# A minibinder against ComFB, one side chain at a time

The target is ComFB, a late competence development protein from Bacillota. Its binding site brings together the face of an N-terminal helix rich in charged residues, an extended loop, and a helical stretch with exposed hydrophobic side chains.

Target sequence: MSDLKLQNYMEKVVEKKLEEILTDRKEVCDCQQCKLDIMALALNDLPPRYVVTEKGEVFSKIDSLFVQFSTDVTTAIIKAIDQVKTQPRH

The binder has 92 residues, arranged as three helices and two strands.

Starting binder sequence: NAKRQLLIIRRSFEDQFGEEYGFKADDTSDEEFLTYLRNAFDDLLKDDEDGSYYDEDPKTGKLVKRKVTKKVLEKKAEAILNQVENLIKALQ

Predicted starting complex, target first:
Amino acid sequence: MSDLKLQNYMEKVVEKKLEEILTDRKEVCDCQQCKLDIMALALNDLPPRYVVTEKGEVFSKIDSLFVQFSTDVTTAIIKAIDQVKTQPRH
Amino acid sequence: NAKRQLLIIRRSFEDQFGEEYGFKADDTSDEEFLTYLRNAFDDLLKDDEDGSYYDEDPKTGKLVKRKVTKKVLEKKAEAILNQVENLIKALQ
């Protein structure tokens, strides 16, 4: 079955939200290394949402629209940005 | 604070659905946004097939498999639609 694969839906959520934040905050470094460092820190700070089925992905997708969910993700990303700023690789 | 909460929901919808539906959070009216939401949920809720996701049990910290039915998804979609409708009403 080609539709069965394990994924952490939070990766999609964090990636999209980080892109939004970087568009609004041009002062934050958006190189690939910094983006990956920010994503890793944010994802480690969030509960994972592992999904296998399409319906499970739909559940997570709808759940991501609630204000508290979005606020938690944004908070994790901002915290991660602050950490990367104090210890940049470049 | 209703304006800020509505913007948060609009932005989240753009992040997750924007490419598929051509939605831009800053370029639509509140009524257009509601129409986008309803259309997206109609598409997502066509299938009666059950699914699952894993969630953390707050008591134990262990992952628990949860069943996802059409009825569960309908309740969740209705909840977010009600939240959006209430926020729009509060701004009138």
């Amino acid at each position: 079955m080609s539709d069965l694969k394990l994924q952490n839906y939070m990766e999609k959520v964090v990636e999209k939200k980080l892109e939004e934040i970087l568009t609004d905050r041009k002062e934050v470094c958006d190189c690939q290394q910094c983006k990956l460092d920010i994503m890793a820190l944010a994802l480690n700070d969030l509960p994972p949402r592992y999904v296998v089925t399409e319906k499970g992905e739909v559940f997570s997708k709808i759940d991501s629209l609630f204000v508290q969910f979005s606020t938690d993700v944004t908070t994790a990303i901002i915290k991660a940005i602050d950490q990367v700023k104090t210890q940049p690789r470049h | 604070n209703a304006k800020r909460q509505l913007l948060i929901i609009r932005r989240s919808f753009e992040d997750q659905f924007g490419e598929e539906y051509g939605f831009k959070a800053d370029d639509t009216s509140d009524e257009e946004f509601l129409t986008y939401l309803r259309n997206a949920f109609d598409d997502l809720l066509k299938d009666d097939e059950d699914g699952s996701y894993y969630d953390e049990d707050p008591k134990t910290g262990k992952l628990v498999k949860r069943k996802v039915t059409k009825k569960v998804l309908e309740k969740k979609a209705e909840a977010i639609l009600n939240q959006v409708e209430n926020l729009i009403k509060a701004l009138q």

All structures and binding outcomes here are predicted by computation, not measured. Each mutant carries one substitution in the binder and is compared with the parent sequence, meaning the best design up to that point.

## Helix 1 and the target's Ser70

The first substitution is S12N. Binder Ser12 rests against the target's Leu65 and hydrogen bonds to its Ser70. The change is predicted to boost binding. Asn12 keeps both contacts and adds hydrogen bonds to the target's Lys17 and the backbone of Leu65. An amide reaches farther than a hydroxyl and offers both donor and acceptor groups, which probably lets it bridge these partners. S12N is carried forward.

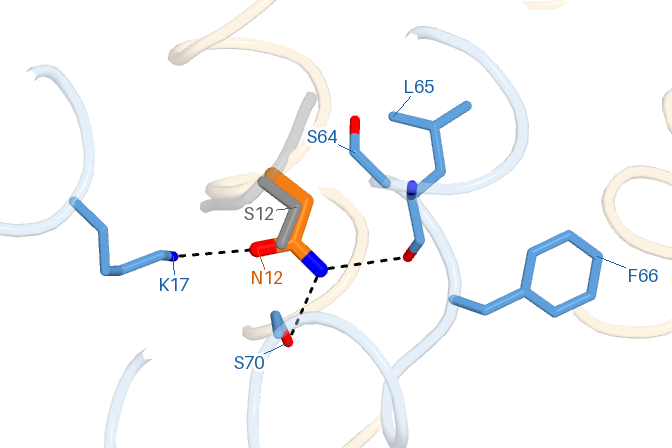
S12N, with the old side chain in gray, the new one in orange, and target residues including Lys17, Leu65 and Ser70 in blue. Each close-up shows one of several predicted models, with close polar atoms joined by dashes; the text counts only contacts that most of the models share.

N12F puts an aromatic ring in place of that bridging amide. It is predicted to diminish binding sharply, and the mutant cannot be placed on the target with confidence. There are no reliable new contacts to read, but phenylalanine is probably too bulky here and cannot replace the amide's hydrogen bonds. Asn12 stays.

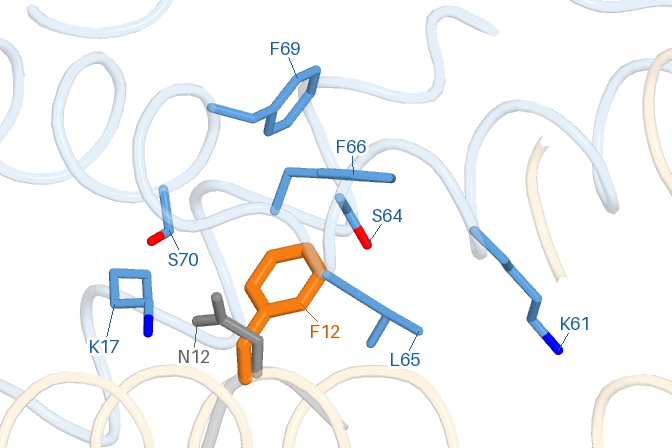
N12F laid onto the parent's pose, near target residues including Lys17, Leu65 and Ser70.

## The loop and strand beside the target's Thr53 and Lys55

E49M alters a binder loop residue, Glu49, that has a backbone hydrogen bond with the target's Lys55. This mutant is predicted to diminish binding and is set aside. Met49 lies against Lys55 without the hydrogen bond, and helix 1 loses some contacts, including the bond from Asn12 to target Lys17. A long hydrophobic side chain may disturb the loop and shift how the binder sits.

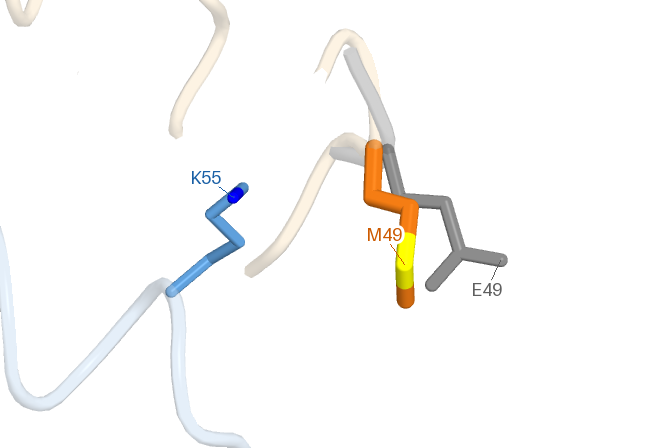
E49M beside the target's Lys55.

In strand 1, S52Y replaces a serine whose contact is a backbone hydrogen bond with the target's Thr53. The substitution is predicted to boost binding. Tyr52 preserves the bond and also packs against target Val52 and Thr53. The ring likely helps by covering surface that serine is too small to reach. S52Y joins the parent sequence.

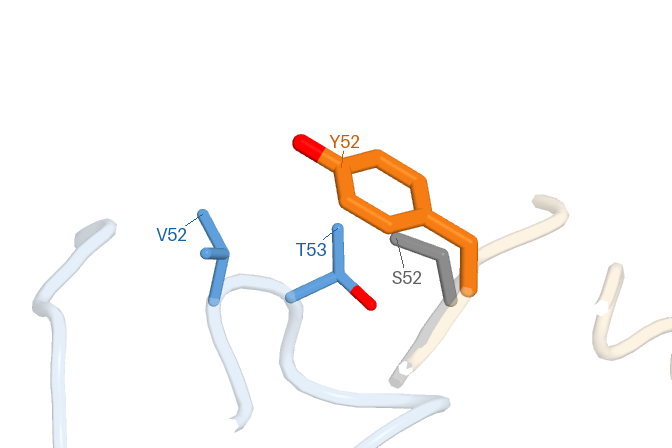
S52Y with the target's Val52 and Thr53.

## Around the target's Leu65 and Phe59

N12W returns to the binder asparagine that links target Lys17, Ser70 and the Leu65 backbone. Tryptophan is predicted to diminish binding by a wide margin. In an altered pose, Trp12 touches target Ile62 and Leu65 and hydrogen bonds to Ser64 and the Lys61 backbone, while binder Gln5, Ile8 and Ile9 all leave target Val67. Together with phenylalanine, this suggests that a large ring cannot fit here without displacing helix 1. The parent keeps Asn12.

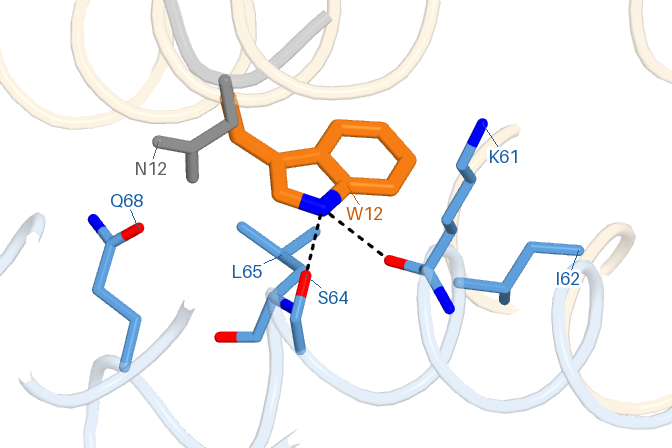
N12W with the parent binder laid onto the new pose, near target residues including Lys61, Ile62, Ser64 and Leu65.

On helix 3, I80M changes an isoleucine that sits against the target's Leu65 and Phe66. Methionine is predicted to boost binding, and it is retained. It touches the same two residues, so the contacts alone do not explain the gain. Its flexible, unbranched chain may settle against them more comfortably, and it generally suits a helix well.

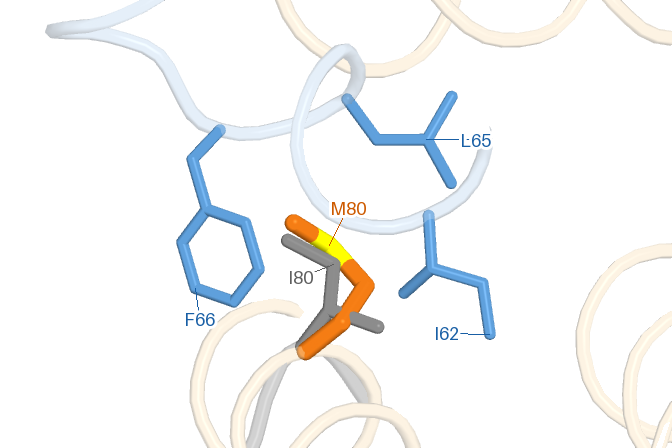
I80M near the target's Ile62, Leu65 and Phe66.

V68E introduces a charge on strand 2, where binder Val68 touches the target's Lys55 and Phe59. Predicted binding is essentially unchanged. Glu68 still meets Phe59 but makes no salt bridge with Lys55, which pairs with binder Asp47 instead. The local gains and losses may cancel, and the parent keeps valine.

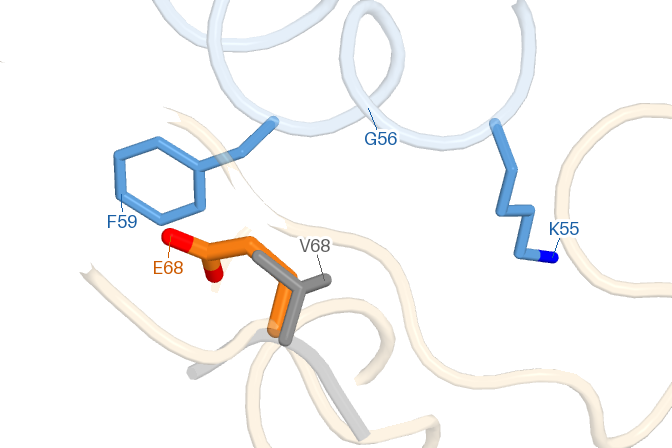
V68E near the target's Lys55, Gly56 and Phe59.

Binder Leu73, replaced in L73Y, lies across target Lys55, Val58, Phe59 and Ile62. The mutant is predicted to bind about as well as the parent sequence. Tyr73 contacts only Val58 and Ile62, so the larger ring appears to be accommodated without improving the fit. Leucine remains.

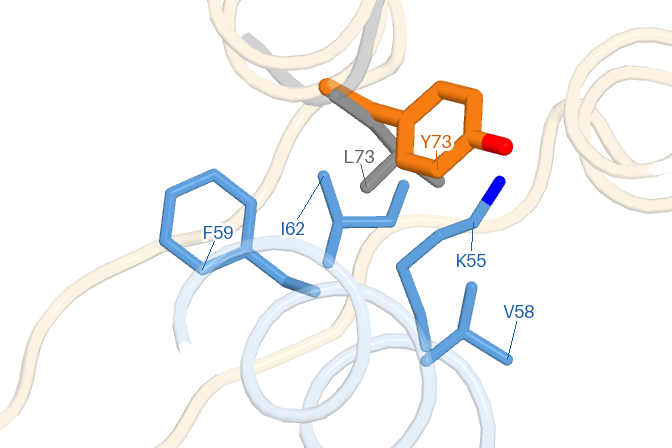
L73Y among the target's Lys55, Val58, Phe59 and Ile62.

## Helix 2 and the loop that follows

L37Y enlarges a binder leucine that only grazes the target's Leu65. This is predicted to diminish binding. Tyr37 does reach Leu65, but binder Phe41 loses its own contact there and binder Gln16 comes away from target Lys61. The ring seems to crowd an already occupied patch, and it is not kept.

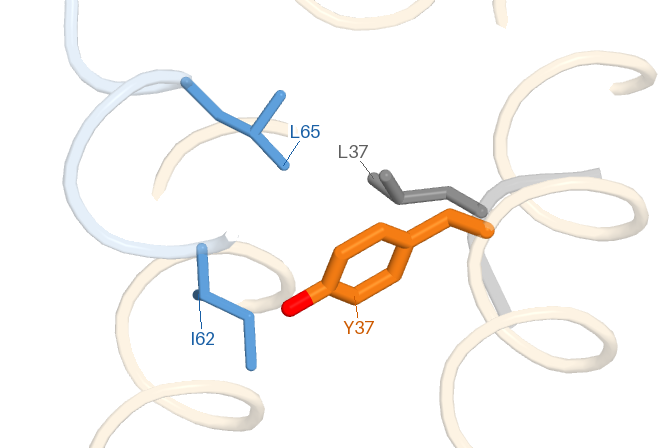
L37Y near the target's Ile62 and Leu65.

Farther along the helix, L44A trims a leucine that packs against the target's Val58 and Ile62. The smaller side chain is predicted to boost binding. Ala44 touches only Val58, while binder Glu56 gains a contact with target Pro48 and a few contacts elsewhere lapse. These changes offer no clear explanation, though alanine favors helices and may relieve crowding. L44A enters the parent sequence.

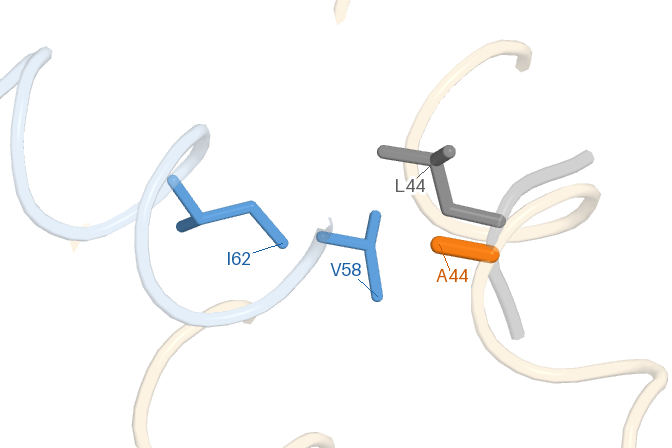
L44A opposite the target's Val58 and Ile62.

E49A revisits binder Glu49 and its backbone hydrogen bond with target Lys55. No real change in binding is predicted, and glutamate stays. Ala49 preserves the bond that methionine loses. The negative charge therefore looks dispensable, and the loop's backbone geometry probably matters more.

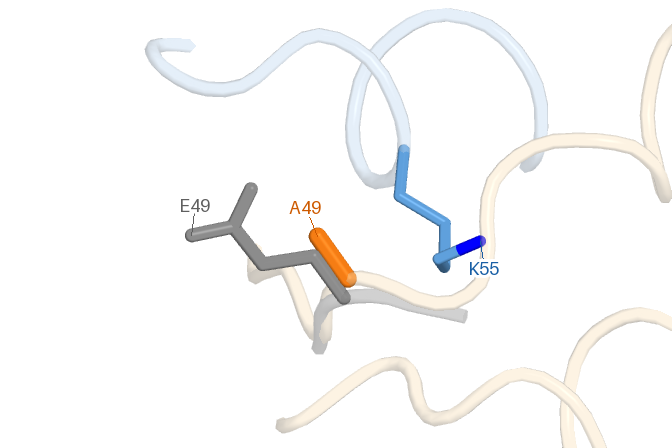
E49A beside the target's Lys55.

## Aromatic side chains on helix 1 and strand 1

F17L removes the ring of binder Phe17, which contacts the target's Lys61 and Leu65. Predicted binding holds steady. Leu17 keeps Lys61 but no longer reaches Leu65, perhaps at little cost because several other binder residues surround that leucine. The parent sequence is unchanged.

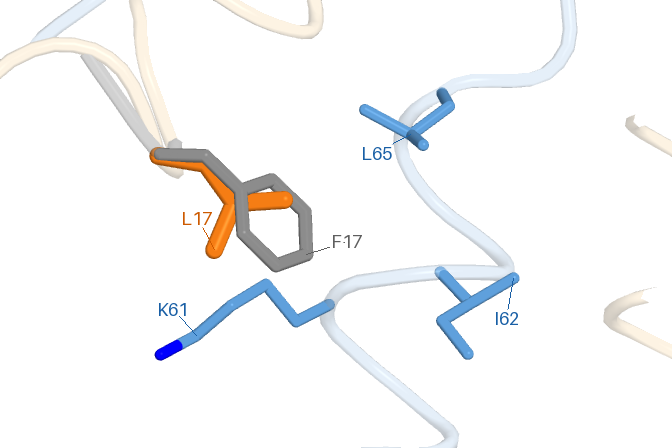
F17L near the target's Lys61, Ile62 and Leu65.

Y53D replaces a binder tyrosine that packs against the target's Arg49 and Phe59. Aspartate is predicted to diminish binding and is dropped. It only brushes target Gly56 and Phe59, and forms no salt bridge with Arg49. Binder Tyr54 also loses its backbone pairing with target Tyr50, and binder Glu56 leaves target Pro47 and Pro48. The ring probably anchors strand 1 along the target's loop, a job ill suited to a short, charged side chain.

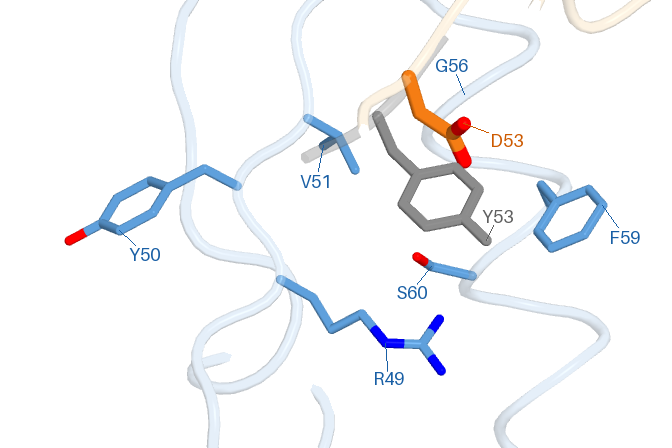
Y53D near target residues including Arg49, Tyr50, Gly56 and Phe59.

Back on helix 1, F13M changes another binder phenylalanine resting on the target's Leu65. The substitution is predicted to diminish binding. Met13 makes only marginal contact with that leucine, suggesting that a broad, rigid ring fills this space better than a thin, flexible chain. Phe13 is retained.

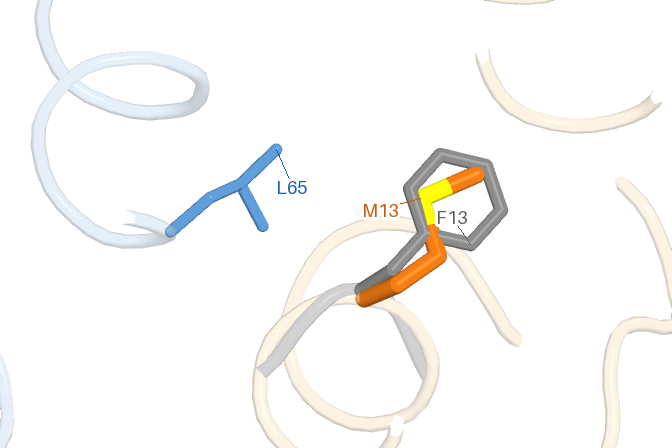
F13M next to the target's Leu65.

F17M makes the same exchange one turn along, where binder Phe17 spans target Lys61 and Leu65. Here the prediction is for little or no change in binding. Like leucine, Met17 touches Lys61 alone, so this position seems less dependent on a ring than position 13. The parent keeps phenylalanine.

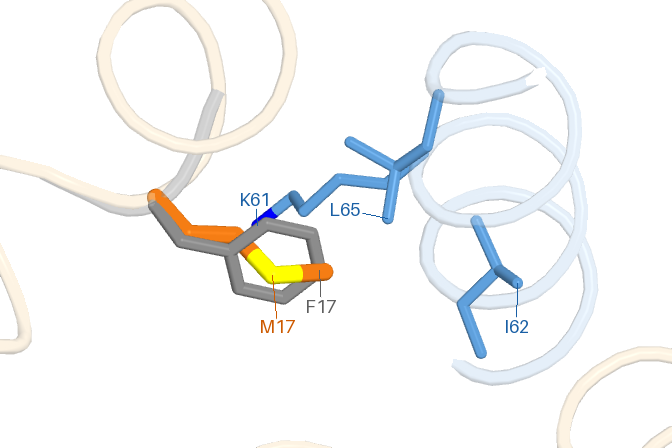
F17M near the target's Lys61, Ile62 and Leu65.

## Polar contacts at the rim

D47S removes the charge of binder Asp47, which lies near the target's like-charged Glu54 and has a backbone hydrogen bond with target Lys55. The predicted effect on binding is neutral. Ser47 keeps the bond and eliminates the close pair of negative charges, whose repulsion may already be weak owing to screening by water. Aspartate stays.

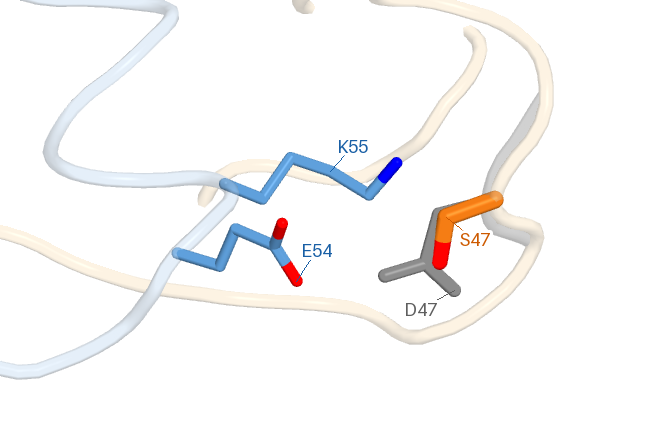
D47S beside the target's Glu54 and Lys55.

Q16L replaces a binder glutamine that both packs against and hydrogen bonds to the target's Tyr9. Leucine is predicted to diminish binding. Leu16 gives up Tyr9 and instead contacts target Lys61, with which it has a backbone hydrogen bond. That is likely a poor trade for an amide able to engage the tyrosine, and Gln16 remains.

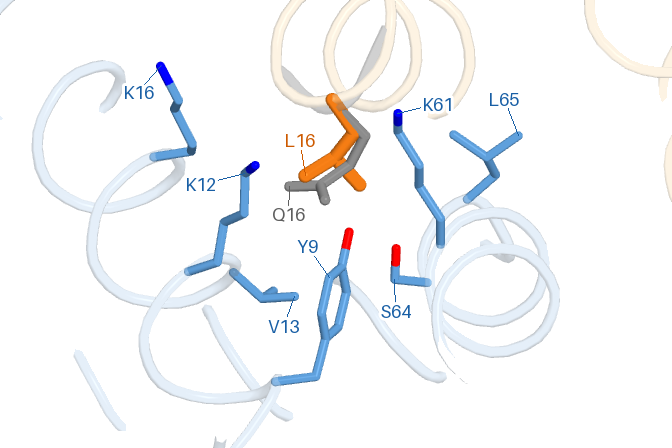
Q16L among target residues including Tyr9, Lys61 and Leu65.

## The whole interface

The best design overall is S12N+L44A+S52Y+I80M. It is predicted to bind far better than the starting binder, with a confidently modelled interface.

Final binder sequence: NAKRQLLIIRRNFEDQFGEEYGFKADDTSDEEFLTYLRNAFDDALKDDEDGYYYDEDPKTGKLVKRKVTKKVLEKKAEAMLNQVENLIKALQ

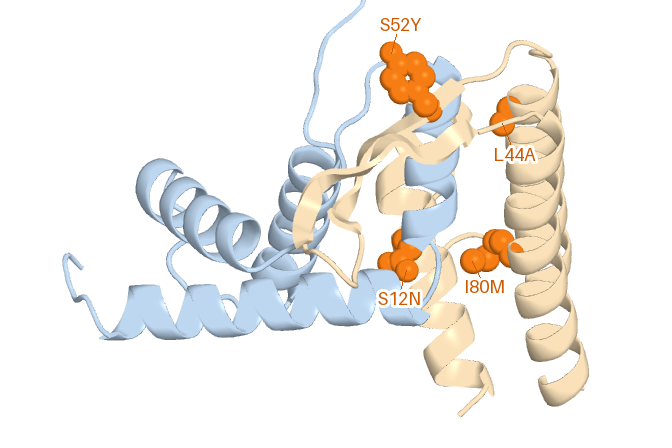
The final complex, with the target in pale blue, the binder in pale orange, and side chains that differ from the start as orange spheres.

The predictions favor well-fitted hydrophobic cover over the target's Val58, Phe59, Ile62, Leu65, Phe66 and Val67. On the binder, that means a ring at position 13, methionine over isoleucine at 80 and alanine over leucine at 44, with Phe41 and Lys76 also packing here, though untested. Along the target's loop, the predictions favor tyrosines at binder positions 52 and 53, on a strand that pairs with the backbone of target Tyr50.

The polar edge is best served by amides: binder Asn12 for target Lys17, Ser70 and the Leu65 backbone, and binder Gln16 for target Tyr9. Binder positions 17, 47, 68 and 73 tolerate the replacements tried, as does 49 with alanine. Above all, the predictions argue against large aromatics at binder position 12, and they also disfavor tyrosine at 37, methionine at 13 or 49, leucine at 16 and aspartate at 53.